Recognition of a Kinesin Light Chain by a Nanobody

A protein surface that mixes amides with aromatic rings poses a double problem. Its polar groups give up water readily only when offered other hydrogen-bond partners, while its nonpolar patches call for side chains of complementary shape. The site studied here, on a largely helical kinesin light chain sequence from Rotaria, was such a mixture, with asparagines lying among tyrosines and histidines.

Target sequence: MGDYSKALEFYEKSLKIKENALPSNHPSLANSYNNIGAVYNYMGDYSKALEFYEKSHKIYEKALPPNHPHLATSYNNIGQVYNNMGDYSKALEFYEKALSIWQKSLPPSHPHIQSVRNAIDNVRKKM

Starting nanobody (VHH): QVQLVESGGGLVQPGRSLRLSCAASGYTYNFLDSAWYRQAPGKQRELVASIESDGSTEYADSVKGRFTISRDNGKNTVYLQMNSLKPEDTAVYYCNVLYKLYWGQGTQVTVSS

Predicted structure:
Amino acid sequence: MGDYSKALEFYEKSLKIKENALPSNHPSLANSYNNIGAVYNYMGDYSKALEFYEKSHKIYEKALPPNHPHLATSYNNIGQVYNNMGDYSKALEFYEKALSIWQKSLPPSHPHIQSVRNAIDNVRKKM
Amino acid sequence: QVQLVESGGGLVQPGRSLRLSCAASGYTYNFLDSAWYRQAPGKQRELVASIESDGSTEYADSVKGRFTISRDNGKNTVYLQMNSLKPEDTAVYYCNVLYKLYWGQGTQVTVSS
């Protein structure tokens, strides 16, 4: 039952309501932008994915402490999009930012740390 | 590729409890919208419970007060705690990540004497 168009229609309608009801820096908007960015990324529209992930990141950056796990997730998401676009220098930059935060907040064996290390290794092979 | 794996289904007597789990892979940790749906034989798939990125939840009227959706903040895992199960809850339960986009294969829940 997967349909990118139905998911986007739902999320963009929801976003429009939230934008009219909430301040532009509200964390609920960042969550909406994150969901939309993910849909575009999995759909293969990387330009749109970056647009929405960067909007989400800007809100989290202003609203959250510098080492908050949502910031690491946001960096990792942006890194994934750059990797999919073939911009490996940028992908590495953002993956390493995510790793730095997660290393400060998570145990070394944590699945997020292992996953981003694998992503870094894979990017380096492509460079 | 996003992959969702449900577990925890089974055969139970009325009044008992089950806890379903949905483990997500194919992406690193993300606070994506998630939900549980169910489909009984001959019926349409229906929303049971949803949890948004900020933790806010919504429930179908038929399960309010009995079912609880939750998320493990340290894992890509979403849970459905199902208490006071009734025969009417018999269905295949499906995990969903992002509105109707990604689905697991489903886990059977059967409530029967």
């Amino acid at each position: 039952m997967g349909d990118y168009s139905k998911a986007l229609e739902f999320y963009e309608k929801s976003l429009k309501i939230k934008e009219n009801a909430l301040p532009s820096n509200h964390p609920s908007l960042a969550n909406s932008y994150n969901n939309i960015g993910a849909v575009y990324n999995y759909m293969g529209d990387y330009s749109k994915a970056l647009e929405f992930y960067e909007k989400s990141h800007k809100i989290y950056e202003k609203a959250l402490p510098p080492n908050h796990p949502h910031l690491a997730t946001s960096y990792n998401n942006i890194g994934q999009v750059y990797n999919n676009m073939g911009d490996y220098s940028k992908a590495l930059e953002f993956y390493e930012k995510a790793l730095s935060i997660w290393q400060k907040s998570l145990p070394p064996s944590h699945p997020h740390i292992q996953s981003v290390r694998n992503a870094i290794d894979n990017v380096r092979k492509k460079m | 590729q996003v992959q969702l794996v449900e577990s925890g289904g089974g055969l139970v007597q009325p009044g008992r409890s089950l806890r379903l789990s949905c483990a997500a892979s194919g992406y690193t940790y993300n606070f994506l919208d998630s939900a549980w749906y169910r489909q009984a034989p001959g019926k349409q798939r229906e929303l049971v419970a949803s949890i948004e990125s900020d933790g806010s939840t919504e429930y179908a009227d038929s399960v309010k007060g009995r079912f609880t959706i939750s998320r493990d903040n340290g894992k890509n895992t979403v849970y459905l705690q199902m208490n006071s199960l009734k025969p009417e809850d018999t269905a295949v339960y499906y995990c969903n990540v992002l509105y109707k986009l990604y689905w697991g294969q489903g886990t059977q829940v059967t409530v029967s004497s």

Residues are numbered sequentially along each chain, without an antibody numbering scheme. All structures and changes in binding described here were predicted by computation, and none was observed in an experiment.

At the outset, the binder's CDR1 met target Y11, N34, N35, H70 and H112, while CDR2 touched target N31. CDR3 lay against the target's N-terminal region and its V39 and Y42. Each round applied mutations to the running best and was judged against it.

Round 1. With Y29→N and F31→L in CDR1, predicted engagement of the target intensified. Binder Y29 had simply rested against target H112, whereas the asparagine also hydrogen-bonded to target H112 and S115 and touched W102. The leucine kept the phenylalanine's contact with target H70 and added a backbone hydrogen bond to N34. Binder T28 gained a backbone bond to target Q80. Smaller side chains may have let the loop settle closer to polar partners, although neither mutation could be credited separately. This variant became the running best.

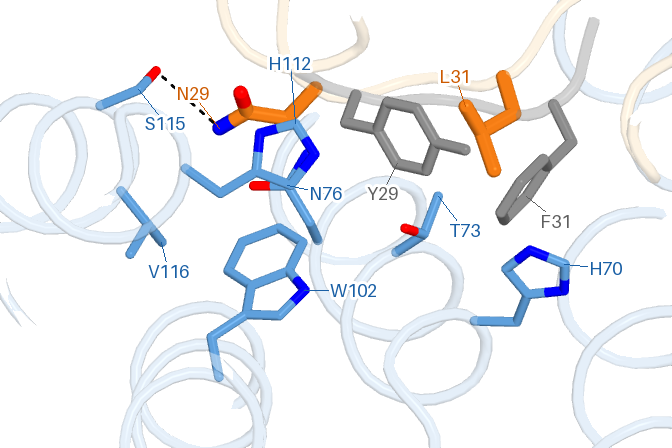
Y29→N and F31→L near target H70, H112 and S115, with old side chains in gray, new ones in orange and target residues in blue. Each close-up shows one of several predicted models, with close polar atoms joined by dashes; some don't hold up in repeat predictions, and the text doesn't count them.

Round 2. N30→R in CDR1, D54→N in CDR2 and L101→F in CDR3 seemed, in the model, to hurt binding badly. Binder N30 had hydrogen-bonded to target N34, Y53 and N77, but the long arginine bonded to H112 instead. Position 54 lost its bond to target N31, and binder T28 lost its hold on Q80. The phenylalanine exchanged target D3 and V39 for G2 and Y42. The lost polar pairings were a plausible cause, and the variant was dropped.

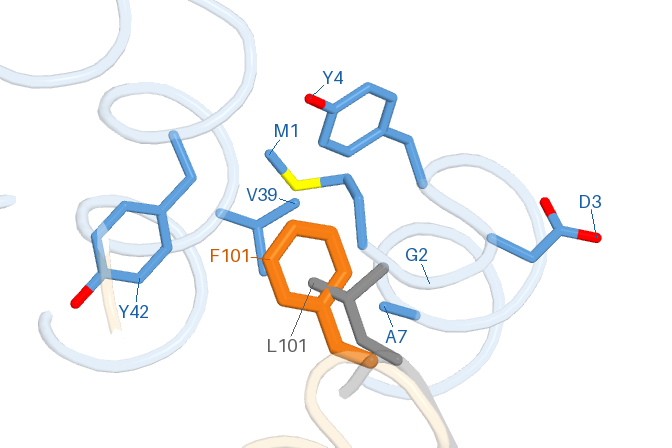
L101→F among target G2, D3, Y4, A7, V39 and Y42.

Round 3. N30→D, L101→V and Y102→F together were a probable improvement in predicted binding. The aspartate left the former partners of N30 and hydrogen-bonded to target T73, while binder N29 picked up target N77 and binder L31 spread onto N34 and Y60. In CDR3, valine kept only target Y4 from the leucine's wider set of neighbors. Phenylalanine still lay against target Y42, a contact that apparently needed no hydroxyl on the binder's ring. The gain may have come from the rearranged CDR1, but no mutation was isolated. All three were carried forward.

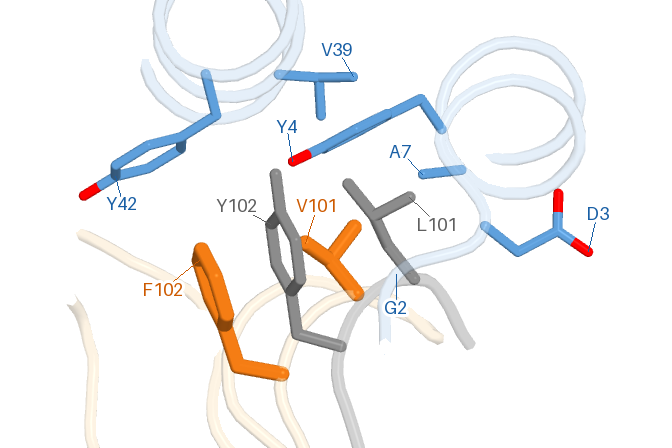
L101→V and Y102→F beside target Y4, V39 and Y42.

Round 4. Modelled engagement by the variant with T28→A, L32→E and D33→Y, all in CDR1, waned. Alanine lacked the hydroxyl for threonine's bond to target N76, although its backbone bonded to T73 and H112. Glutamate reached target N31 and N35 from a position that had made little contact. Tyrosine, however, gave up the hydrogen bonds from D33 to target Y11 and N35 and leaned on F10. The whole pose shifted, suggesting that the compact aspartate had helped to locate the loop. The variant was set aside.

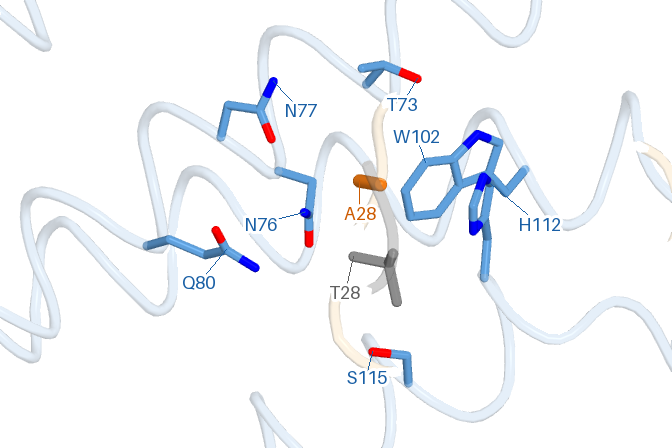
T28→A near target T73, N76, Q80 and H112.

Round 5. L31→Y in CDR1 with Y99→D in CDR3 appeared very damaging to predicted binding. Binder L31 had fitted among target N34, Y60, H70 and T73. Tyrosine retained only H70 and T73, and neighboring D30 lost its bond to T73, as though the ring were too bulky for the recess. The aspartate at 99 stayed against target F10 and Y11 but lost the backbone bond to Y11. Neither mutation was kept.

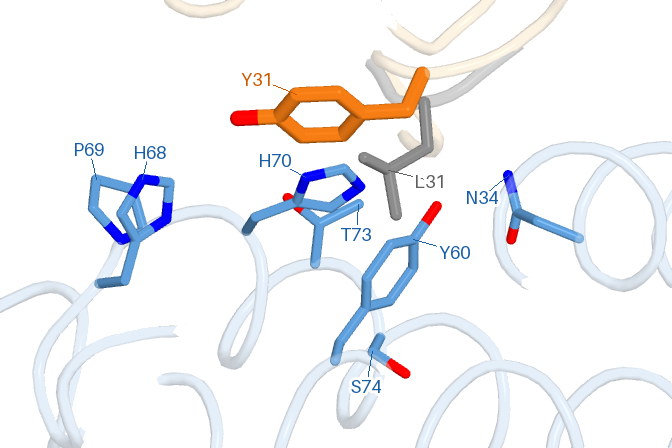
L31→Y among target N34, Y60, H70 and T73.

Round 6. For L31→N with E52→R in CDR2, the computed verdict was a probable severe impairment. Asparagine hydrogen-bonded to target Y60 but surrendered the leucine's packing, and the bond from binder D30 to target T73 disappeared again. Binder E52 had lain loosely near target K18, S28 and N31, and arginine found no stable partner. Lost nonpolar contact and a positive charge brought near K18 could each have contributed. The running best stood.

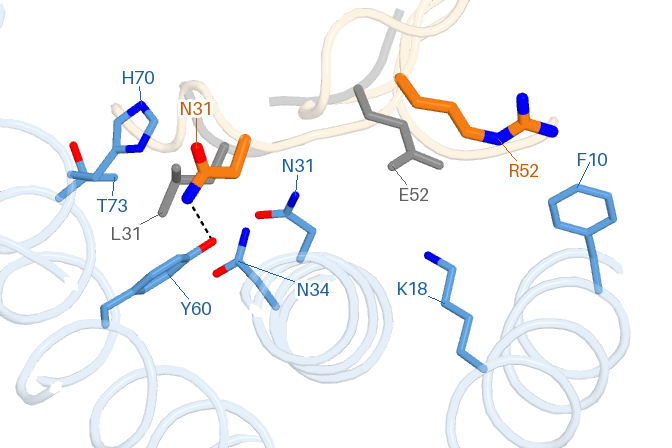
L31→N and E52→R with target K18, N31, Y60 and H70.

Round 7. With L32→I in CDR1 and L98→G in CDR3, predicted engagement fell steeply. Position 32 only grazed the target with either isomer. Binder L98, by contrast, had nestled among target Y11, N35, A38, V39 and Y42, and glycine left that space essentially unfilled. The missing side chain was the likelier cause, and the pair was discarded.

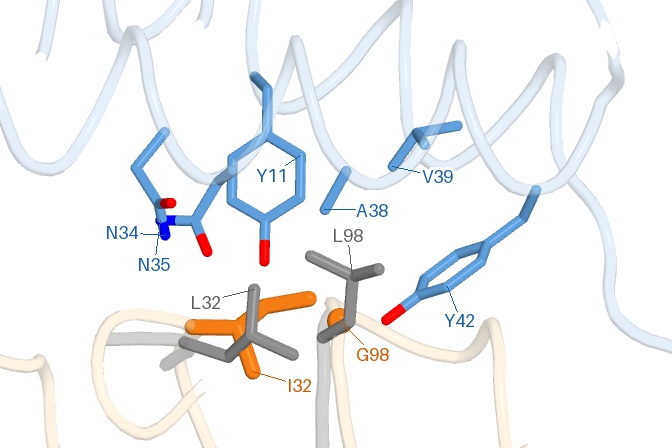
L98→G and L32→I near target Y11, N35, A38, V39 and Y42.

Round 8. Y99→D, taken alone, seemed to hurt predicted binding. Contact with target F10 and Y11 and the backbone bond to Y11 all persisted, so the pattern of contacts did not explain the loss. A small carboxylate was presumably a poorer neighbor for these rings than another aromatic group. The decline was milder than in round 5, implying that L31→Y had added a cost there. Tyrosine was retained.

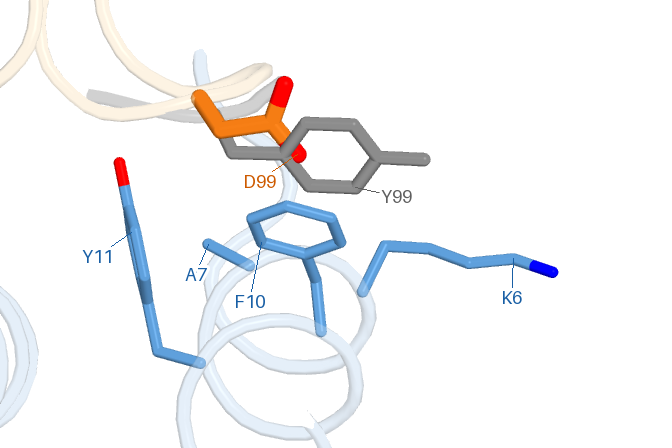
Y99→D beside target F10 and Y11.

Round 9. D30→E, L31→M and Y99→R amounted to a probable impairment in the model. Glutamate, longer by a methylene, stayed against target H112 but lost the bond to T73, and binder N29 let go of target N77. Methionine reproduced the leucine's contacts. Arginine remained beside target F10 and Y11 without the backbone bond. The lost hydrogen bonds offered an explanation, but the cost could not be apportioned, and none of the mutations was adopted.

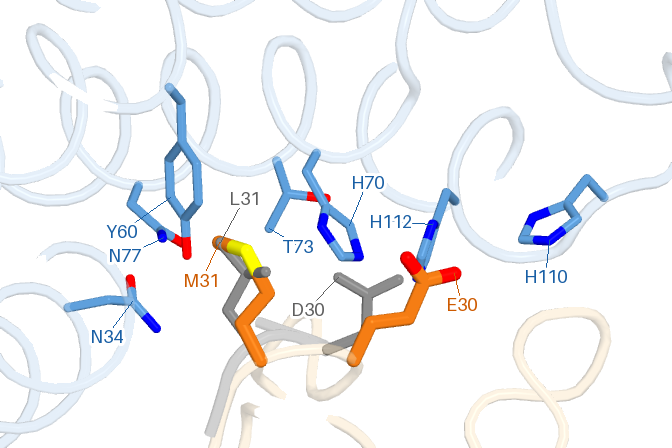
L31→M and D30→E near target N34, Y60, H70, T73 and H112.

Round 10. Computed engagement by the L98→K variant weakened sharply. Lysine hydrogen-bonded to target N35 but abandoned the leucine's packing against Y11, A38, V39 and Y42. CDR1 loosened too, with binder N29, L31 and D33 each losing contact or bonding. The new hydrogen bond apparently could not pay for placing a charge at a largely nonpolar patch, and leucine stayed.

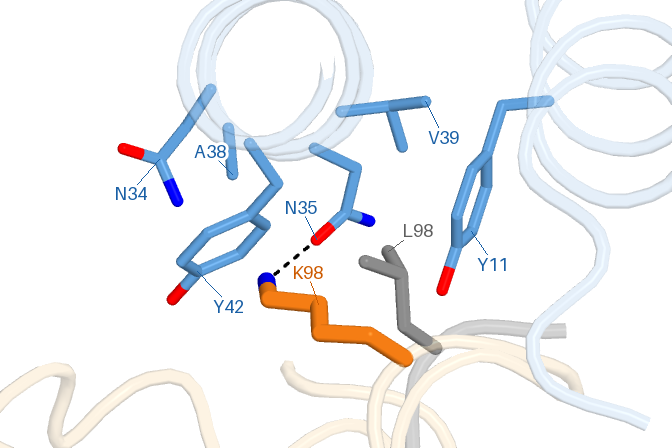
L98→K among target Y11, N35, A38, V39 and Y42.

Round 11. L98→G by itself looked highly detrimental to predicted binding. Glycine merely brushed target A7 and Y11, and binder D33 lost its hydrogen bond to Y11. This mutation was thus sufficient for a large loss like that of round 7. Together with the lysine result, it suggested that the position needed both bulk and nonpolar character. The variant was rejected.

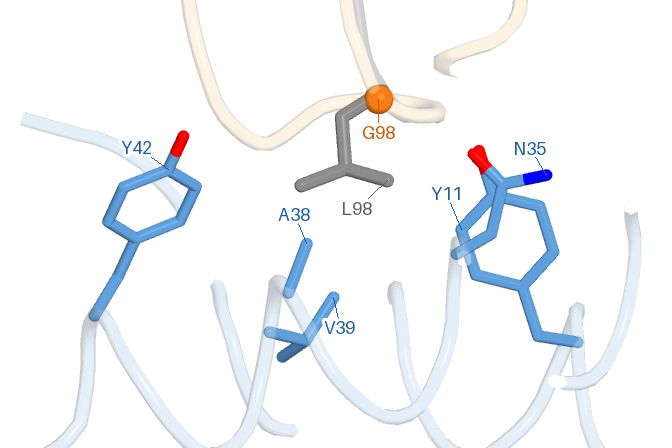
L98→G with target Y11, A38, V39 and Y42.

Round 12. K100→T in CDR3 was a probable impairment of modelled binding. Threonine preserved the main-chain hydrogen bond with target D3, added another bond to that residue's backbone and touched target K6. These added contacts did not account for the decline. Removing a positive charge near the acidic D3 might have mattered, though no salt bridge had been evident. Lysine remained in place.

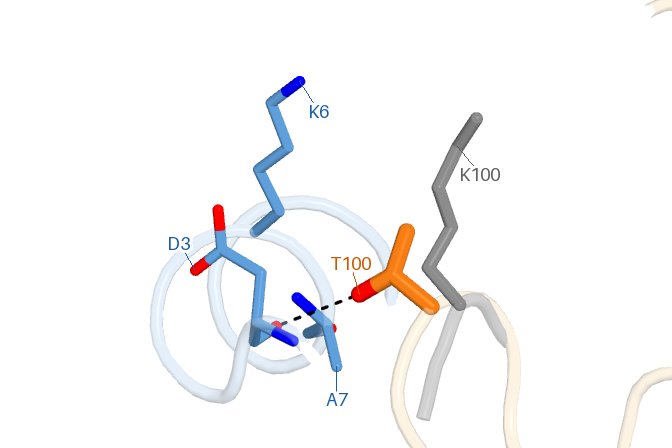
K100→T beside target D3, K6 and A7.

Round 13. With S34→M in CDR1, predicted engagement grew stronger. Neither serine nor methionine made lasting contact with the target, and the only gain was elsewhere, between binder F102 and target M1. The larger side chain may have supported the binding loops from within the nanobody, but the contacts left the mechanism open. This variant became the running best.

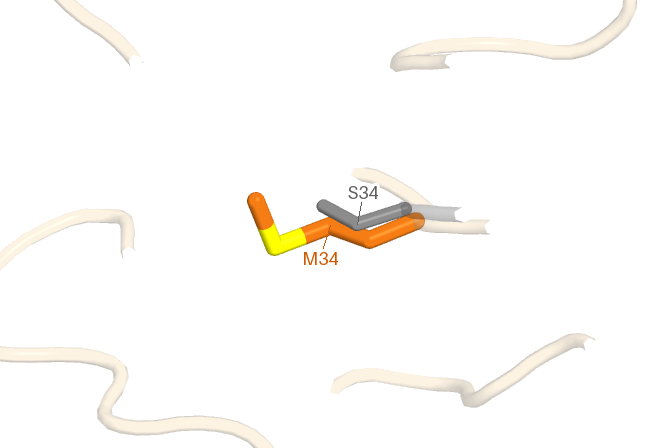
S34→M in the binder, with no target residue close enough to be drawn.

Round 14. L32→F, E52→M and Y99→S seemed to hurt computed binding greatly. Phenylalanine made new contact with target A38 and Y42. In the running best, however, binder E52 formed a salt bridge with target K18 and a hydrogen bond to S28, and methionine could supply neither. Serine kept the tyrosine's partners, target F10 and Y11, with much less surface to offer. The lost charge pair and ring probably outweighed any benefit at position 32, and the variant was dropped.

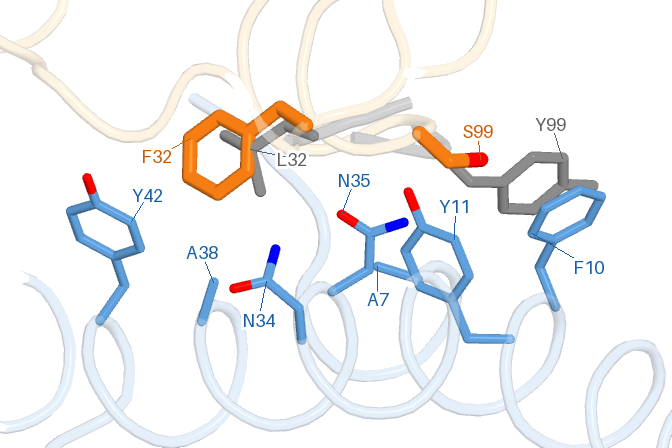
Y99→S and L32→F near target F10, Y11, A38 and Y42.

Round 15. The prediction for L31→Y, E52→T and S53→H was a probable major impairment. The variant could not be placed reliably on the target, so its contacts were unknown. The mutations had replaced the well-fitted L31, the carboxylate paired with target K18 and the small CDR2 serine bonded to target N31. Any of these changes could have been responsible, and none was carried forward.

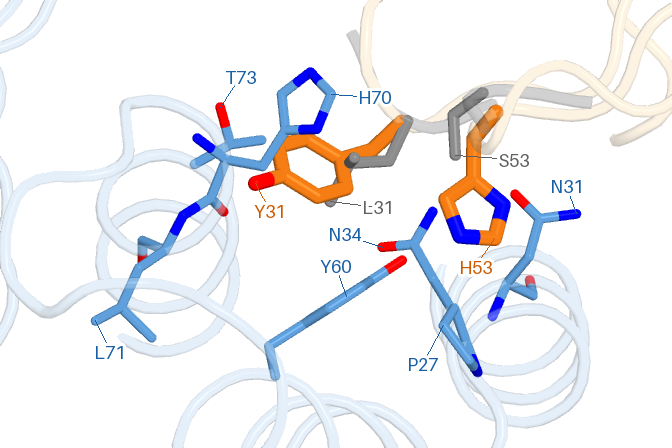
L31→Y and S53→H, laid onto the earlier design's pose, near target N31, N34, Y60 and H70.

Round 16. With D30→E and L31→I, expected engagement dropped markedly. Again no dependable binding geometry emerged. Glutamate had already missed target T73 in round 9, and isoleucine, branching closer to the backbone than leucine, may have fitted poorly among target N34, Y60, H70 and T73. Even these conservative mutations were not tolerated together, and the running best was unchanged.

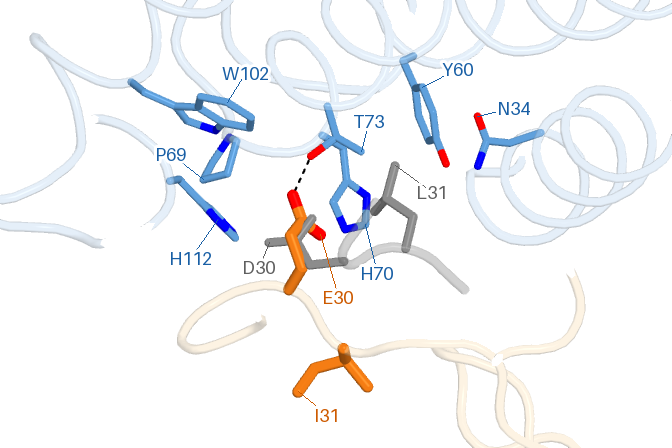
D30→E and L31→I near target N34, Y60, H70 and T73.

The best design overall was that of round 13, carrying Y29→N, N30→D, F31→L, S34→M, L101→V and Y102→F. It was predicted to bind far better than the starting nanobody, with a confidently modelled interface.

Final nanobody: QVQLVESGGGLVQPGRSLRLSCAASGYTNDLLDMAWYRQAPGKQRELVASIESDGSTEYADSVKGRFTISRDNGKNTVYLQMNSLKPEDTAVYYCNVLYKVFWGQGTQVTVSS

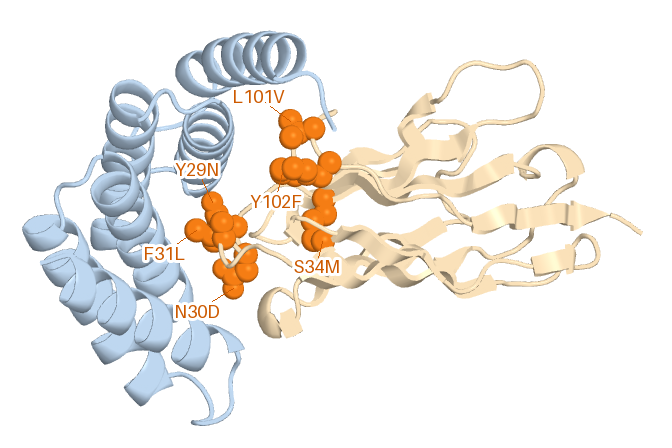
The whole final complex, with the target in pale blue, the binder in pale orange and side chains that differ from the start as orange spheres.

For this target, the predictions favored nonpolar anchors set among short polar side chains. The clearest anchor was binder L98, against target Y11, A38, V39 and Y42. Binder Y99 was preferred to aspartate beside target F10 and Y11, and K100 to threonine near target D3. Methionine was favored over serine at binder position 34, apparently through an indirect effect.

Other preferences rested on combined mutations and were less certain. In CDR1, they were leucine at 31 for the recess by target Y60 and H70, and compact hydrogen-bonding residues around it: T28 for target N76 and Q80, N29 for target N34, Y53 and N77, D30 for target T73, and D33 for target Y11, N31 and N35. In CDR2, the acidic E52 complemented target K18, and the small S53 suited target N31. In CDR3, V101 and F102 covered target Y4 and Y42. The predictions argued most firmly against emptying or charging position 98, and more tentatively against lengthening residue 30, placing a ring at 31 or 33, removing the ring at 99 or giving up the negative charge at 52.